Designing a minibinder against an HD/PDEase domain-containing protein

The target is an HD/PDEase domain-containing protein from Desulfuromonadia.

Target sequence: MNAVALLEKHFASRKAFEIVLEHSRRVADKALKIAGGIRAPLDLKFIEEAALLHDIGVSRIHAPQLDCHGSAPYIRHGVLGREILDAEGFIAHGLVCERHIGVGLTVEDIIRQKLPLPHREMRPLTMEERIVSFADLYYSKTPGRLGEEKAPAEVMEGLRKFGAHKASIFREWLRELNPVLPQGIDDL

Starting binder sequence: MKTRSEKLIAWFEEEIEEYAENGDYNEGALLWFFFDQDLSSLTDEQVAYLKKYAKEVFKEARR

Modelled complex:
């Protein structure tokens, strides 16, 4: 499908659309590069589309600094993205939206952090889903920094603030999705 | 002149206030917003400061 047009359709603010589009293009480019290094058969068209659309639910959240004037708290952008894409007929792309927060959210995460989310597993299940979520971790939506790719150590440091188990999942993804691993990855 | 992290902390303070004004008192949800921005560039002490700031702002807003 035309993922950029679909993304644009759902943003009332041009400023918010441009922020999310720039971020999502960086994620898509990295996801396709990662997929190109993997010998398994992967749906590259799906990976690109899912990466471009993964933040479509940001159109519904309250974050004035992103020029997003919806009513929902930011954490809901994953489930709201799923709702949008389900209504458009793109069920598999909607699952990527819901499953992409950090390295995924478990029911335990949702309950312990009292997150305003349905009590179901929201973690990537397929390799395509993990590739998109993995690529996403390297790019922020901070204005003025959209083009900056984090180092793996920076991603690890951010995840460590939520717990050692989150950092451990990212370390597993580094081994799975980056066939040329840097020396000292276990020291991260 | 403000450093990159000082600018980020000021922005996160504003977002904490916006959360409270929107009736949103969830520190855990707020930390995931910060993660998607650039939380990794802050020290543990700076993150602890923001958590304390959020708790005080949310407590006052709920009074």

All structures and binding effects described here are computed, not measured.

1. The starting binder serves as the working design, and the first variant makes two changes to it, D24M and W32I. Binder D24, in a loop, only grazes target P73. W32, on helix 2, lies against target I75, I101, G102, L105, L115 and F162 and hydrogen-bonds to Q113. The pair appears detrimental to predicted binding and is dropped. M24 now rests on P73, but I32 reaches only I75, L115 and F162. The smaller side chain probably leaves much of a hydrophobic pocket unfilled.

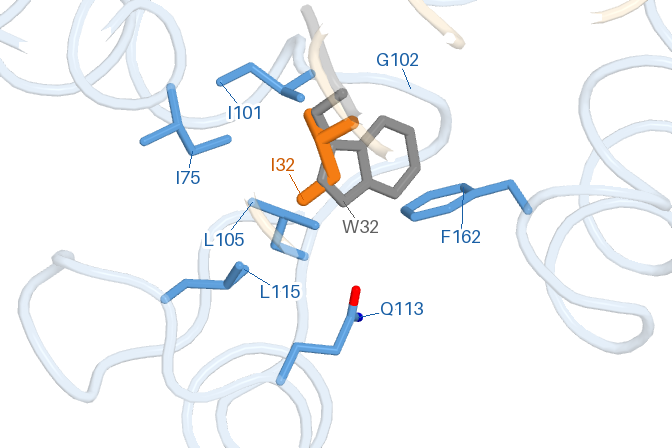
W32I, with the old side chain in gray, the new one in orange, and target residues including I75, I101, L115 and F162 in blue. Each close-up shows one of several predicted models, with close polar atoms joined by dashes; a bond that most other predictions lack is treated as absent in the text.

2. W32I is made alone, replacing the binder's indole ring between target I75, L115 and their neighbors. On this prediction, the change would make binding weaker, so W32 stays. Isoleucine again misses target I101, G102 and L105, and its side chain cannot hydrogen-bond to Q113. This change is therefore costly by itself, likely because tryptophan offers both a broad nonpolar face and a hydrogen-bond donor.

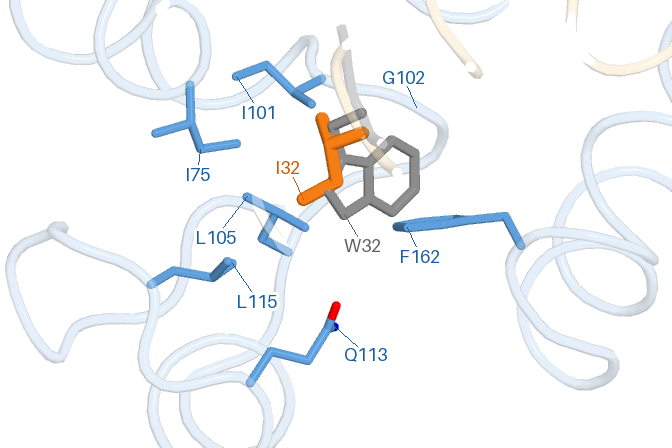
W32I among target I75, I101, G102, L105, Q113, L115 and F162.

3. F35Q comes with D44W. Binder F35, on helix 2, nestles against target L137, G158, L159 and F162, while D44, on helix 3, forms salt bridges with target R160 and K161 near the like-charged E157. The predicted result is a setback, and neither change is kept. Q35 loses L137 and L159, and W44 lies against R160 and K161 without pairing with their charges. Lost hydrophobic contact, lost salt bridges or both could be responsible.

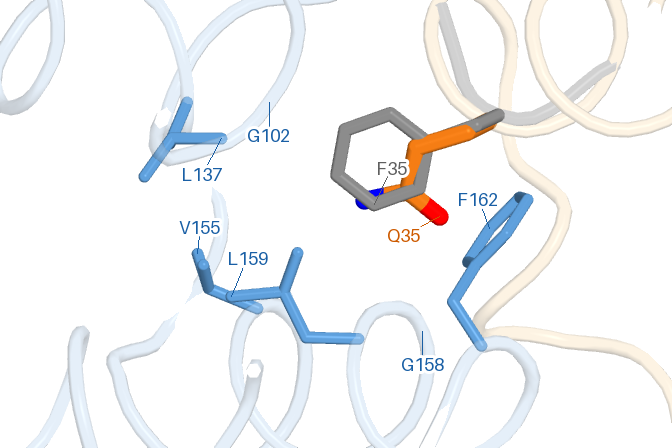
F35Q beside target L137, G158, L159 and F162.

4. D36L changes a helix 2 residue that touches and hydrogen-bonds to target Y74, and whose backbone bonds to that of target K141. Versus the working design, the variant is predicted to bind worse, so D36 remains. Leucine keeps contact with Y74 and reaches target I101, but both hydrogen bonds disappear. The added nonpolar contact seemingly fails to repay the loss of these polar anchors.

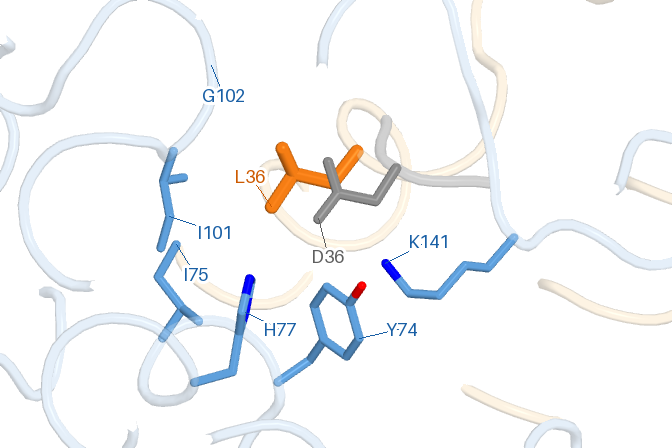
D36L with target Y74, I101 and K141.

5. N26G and S41D alter two binder loops. N26 hydrogen-bonds to the backbone of target K114, and S41 just brushes target R145. Together they appear strongly detrimental to predicted binding and are discarded. G26 has no lasting contact with the target, and D41 sits near the negative charge of target E154. Charge repulsion may contribute, as may the missing hydrogen bond and the flexibility of glycine just ahead of helix 2.

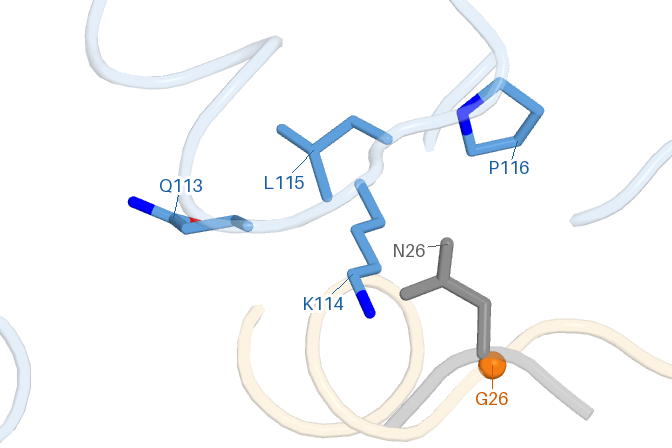
N26G near target Q113, K114, L115 and P116.

6. N22Q lengthens a helix 1 side chain that rests against target H62. On this prediction, binding would be essentially no different, and the working design keeps N22. Glutamine touches H62 as asparagine does, which suggests that this spot accommodates either length of amide.

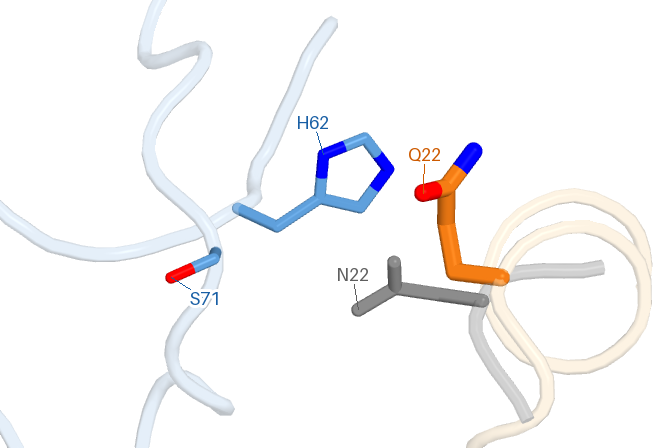
N22Q beside target H62 and S71.

7. F35R and S41R put arginine in place of the binder's ring against target L137, G158, L159 and F162, and of the serine at the edge of target R145. The computed outcome is a large setback, and both are rejected. R35 retains only F162 from that patch and approaches the positive target K150. R41 forms salt bridges with target E148 and E154 but lies against the like-charged R145, and binder R4 loses its own bridge to E148. As with F35Q, a polar residue at 35 probably suits the hydrophobic patch poorly, although neither variant isolates that position.

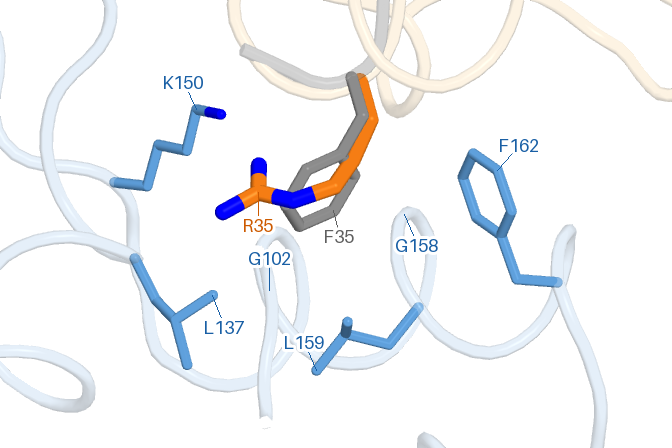
F35R with target L137, K150, G158, L159 and F162.

8. L31Q replaces a helix 2 leucine that leans on target F162. Versus the working design, this variant is predicted to bind far worse, so L31 stays. Q31 still touches F162, while elsewhere binder E18 loses its hydrogen bond to target H62 and binder D44 its salt bridge to target R160. An amide is presumably a poorer cover for an aromatic ring than leucine, though the contacts do not fully explain so large an effect.

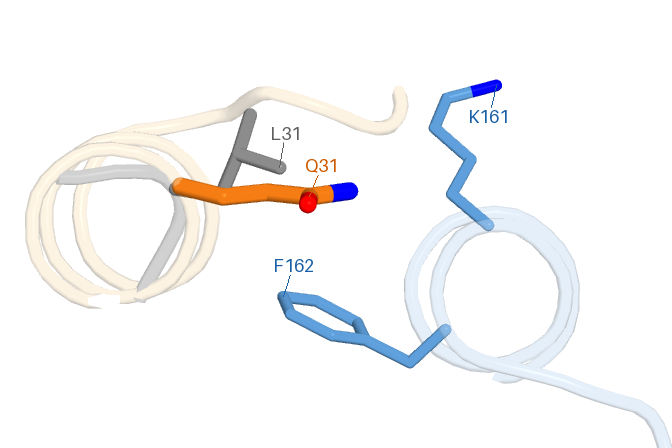
L31Q next to target K161 and F162.

9. L39Y and S41M both fall in the binder loop after helix 2, where L39 lies against target K161 and F162 and S41 scarcely reaches target R145. The pair appears inconsequential for predicted binding and is not carried forward. Y39 keeps the leucine's partners, and M41 finds no stable one. Tyrosine can apparently supply the nonpolar surface needed at 39.

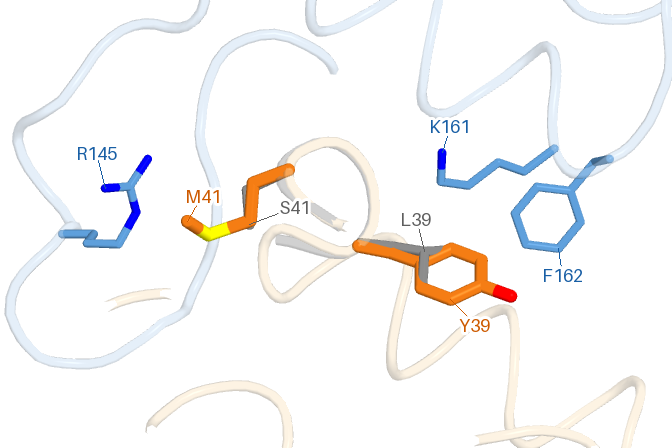
L39Y and S41M with target R145, K161 and F162.

10. Q37Y changes the first residue of that loop. Binder Q37 hydrogen-bonds through its backbone to target S140 and T142, and also bonds to the backbone of T142. On this prediction, the change would make binding stronger, and the variant becomes the working design. Y37 keeps a backbone hydrogen bond to T142 and settles against target L66, Y74, K141 and T142. Nearby, binder D36 gains a salt bridge to K141 and binder D38 a hydrogen bond to S140. The likely benefit is that the ring covers a surface that glutamine leaves open.

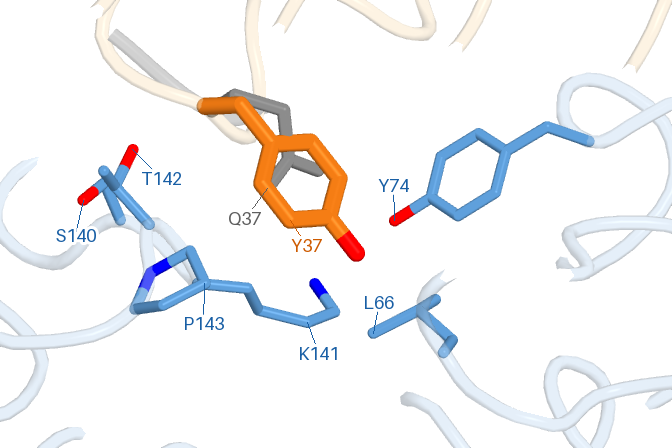
Q37Y among target L66, Y74, S140, K141 and T142.

11. S41E puts an acid at the binder loop position that lightly touches target R145. In the predictions this is a neutral change, and S41 is retained. E41 forms a salt bridge with R145 but also lies near target E154, so attraction and repulsion may cancel. Tolerance of this acid hints that N26G matters more than S41D in variant 5, although both the acid and the working design differ.

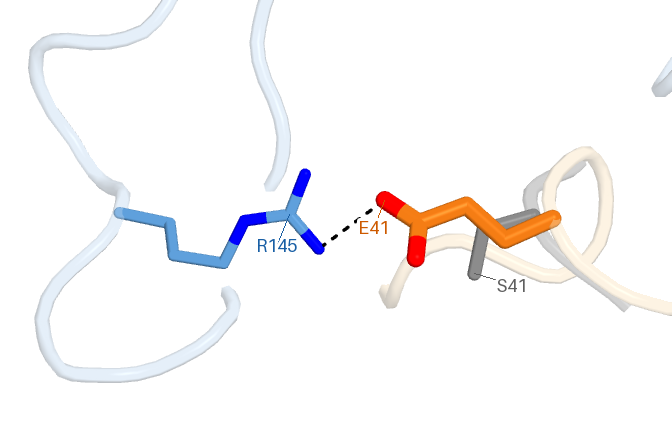
S41E beside target R145.

12. L31I is paired with S40R. Binder L31 contacts target F162, and the loop residue S40 only skims target K150, E154, E157, G158 and K161. Versus the working design, the variant is predicted to bind far worse and is dropped. The binder cannot be placed reliably on the target, so there are no new contacts to interpret. A beta-branched residue may fit helix 2 poorly, or arginine may be too long for its site, but both ideas are conjecture.

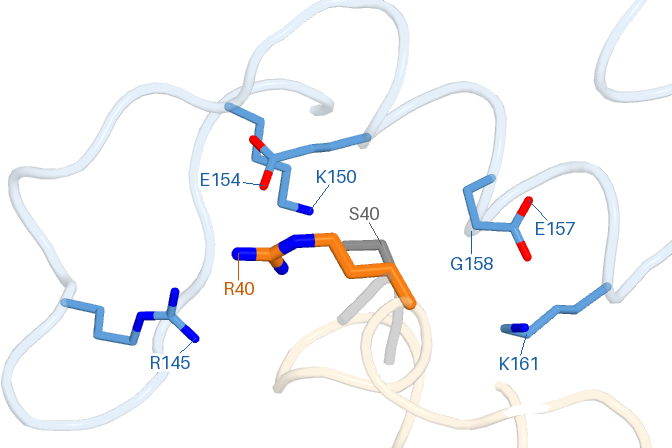
S40R with target K150, E154, E157, G158 and K161.

13. Y37F and S40H are made together. Binder Y37 sits against target L66, Y74, K141 and T142, while S40 makes only glancing contact around target K150 and E154. The pair appears beneficial to predicted binding, and both changes enter the working design. F37 preserves the tyrosine's contacts, so the hydroxyl looks dispensable, and H40 now lies against target K150, E154 and E157. That added contact is a plausible source of the gain, but the two effects cannot be separated.

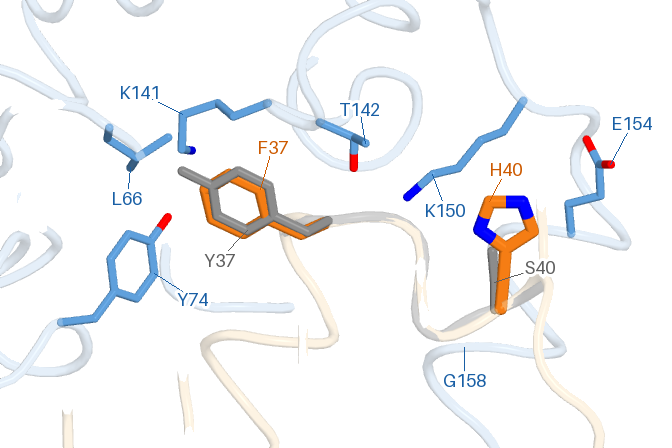
Y37F and S40H with target L66, Y74, K141, T142, K150 and E154.

14. L31W enlarges the binder residue on target F162, and F37I replaces the ring on target L66, Y74, K141 and T142. On this prediction, the pair would make binding weaker, so L31 and F37 remain. W31 finds no partner beyond F162. I37 makes backbone hydrogen bonds to target S140 and T142, but its side chain rests only on K141. Losing L66 and Y74 fits a preference for a ring at 37, though bulk at 31 may also carry a cost.

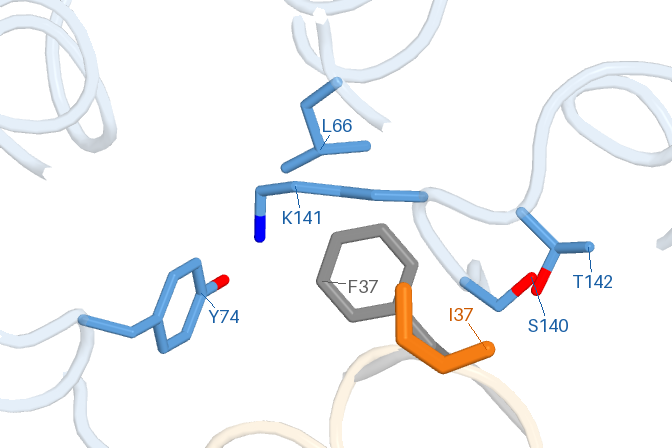
F37I among target L66, Y74, S140, K141 and T142.

15. E18D shortens a helix 1 acid that touches target P64 in the working design. The computed effect is neutral, and E18 stays. D18 holds the P64 contact and adds a hydrogen bond to target H62. Such a bond may be worth little here, perhaps because water competes for both partners.

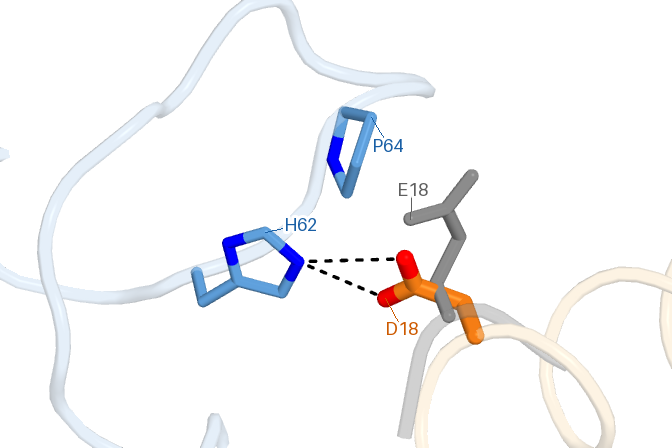
E18D beside target H62 and P64.

16. D24T accompanies H40R. Binder D24 is barely within reach of target P73, and H40 rests on target K150, E154 and E157. Versus the working design, the variant is expected to bind far worse, and it is set aside. T24 makes no persistent contact. R40 keeps K150 and E154 and hydrogen-bonds to the backbone of target L137, but leaves E157, while binder D44 loses its salt bridge to target R160. Both variants with arginine at 40 fare very badly, which casts suspicion on this long, positive side chain, though each carries a second change.

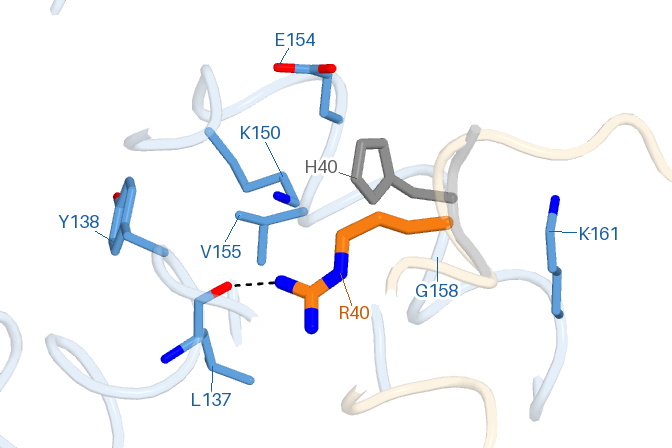
H40R with target L137, K150, E154, G158 and K161.

17. H40D places an acid where the binder's histidine meets target K150, E154 and E157. The change appears inconsequential for predicted binding, and H40 is kept. D40 touches the same residues and forms a salt bridge with K150, at the price of lying near the like-charged E154. This patch of mixed charge seems to accept compact polar residues of quite different kinds.

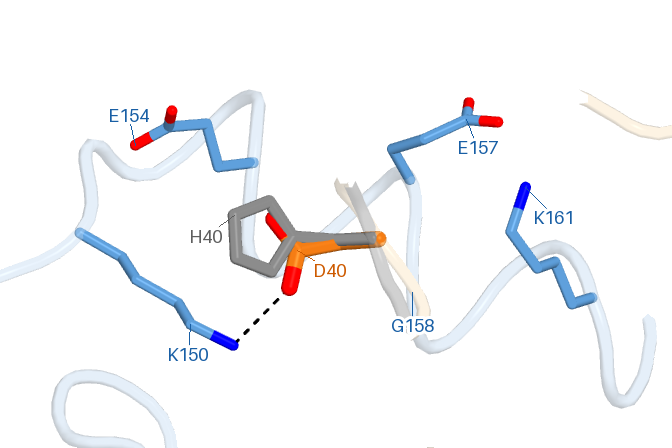
H40D near target K150, E154 and E157.

18. L39Q and L42I change two binder loop leucines. L39 covers target K161 and F162, and the backbone of L42 hydrogen-bonds to K161. On this prediction, the pair would make binding weaker, so both leucines stay. Q39 keeps K161 and bonds to the backbone of target G158 but leaves F162, and I42 loses the hydrogen bond and hardly meets K161. Because the tolerated Y39 keeps F162 covered, uncovering that ring is a plausible cost, although L42I may share the blame.

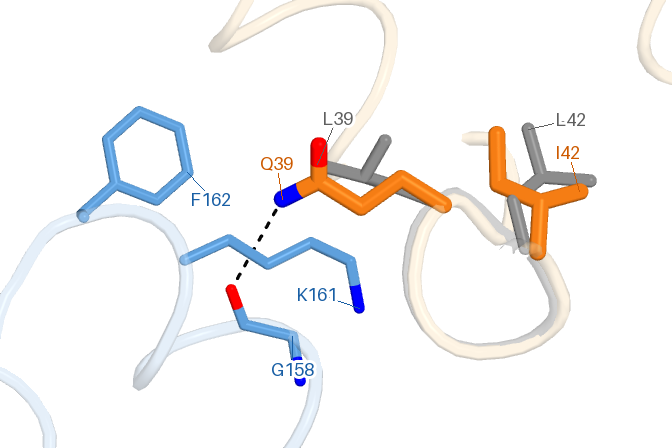
L39Q and L42I with target G158, K161 and F162.

The best design overall is variant 13, which differs from the start by Q37F and S40H. It is predicted to bind better than the starting binder, and its interface is modelled with confidence.

Final binder sequence: MKTRSEKLIAWFEEEIEEYAENGDYNEGALLWFFFDFDLHSLTDEQVAYLKKYAKEVFKEARR

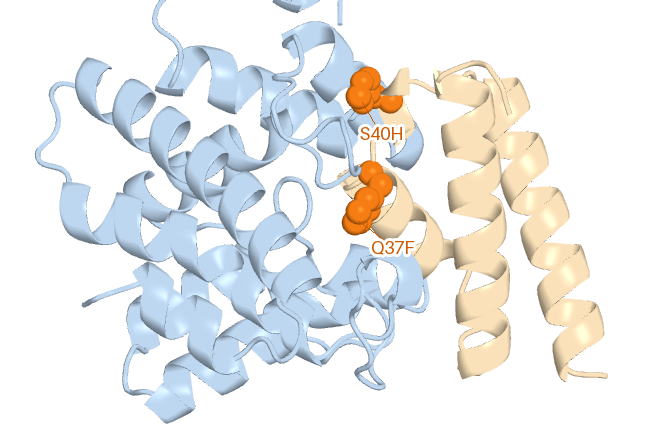
The whole final complex, with the target in pale blue, the binder in pale orange, and the side chains changed by Q37F and S40H as orange spheres.

The predictions favor a binder that presents a hydrophobic face around target F162, built from L31, W32 and F35 on helix 2 and L39 in the following loop. Single changes support tryptophan at 32, reaching target I101, G102, L105 and Q113, and a nonpolar residue such as leucine at 31. The case for phenylalanine at 35 and for leucine or tyrosine at 39 rests on paired changes. Beside this face, the predictions favor aspartate at binder position 36, bonded to target Y74 and K141, and an aromatic ring at 37, lying on target L66 and Y74.

Toward the edges, they favor a compact polar residue such as histidine or aspartate at binder position 40. Binder N26, L42 and D44 seem worth keeping for their polar links to target K114, R160 and K161, though none is tested alone. Binder positions 18 and 22 tolerate conservative changes, and 41 accepts glutamate, without predicted gain. The changes to avoid are shrinking W32, making the hydrophobic face polar, trading D36 for a nonpolar residue and, less certainly, placing arginine at 40 or glycine at 26.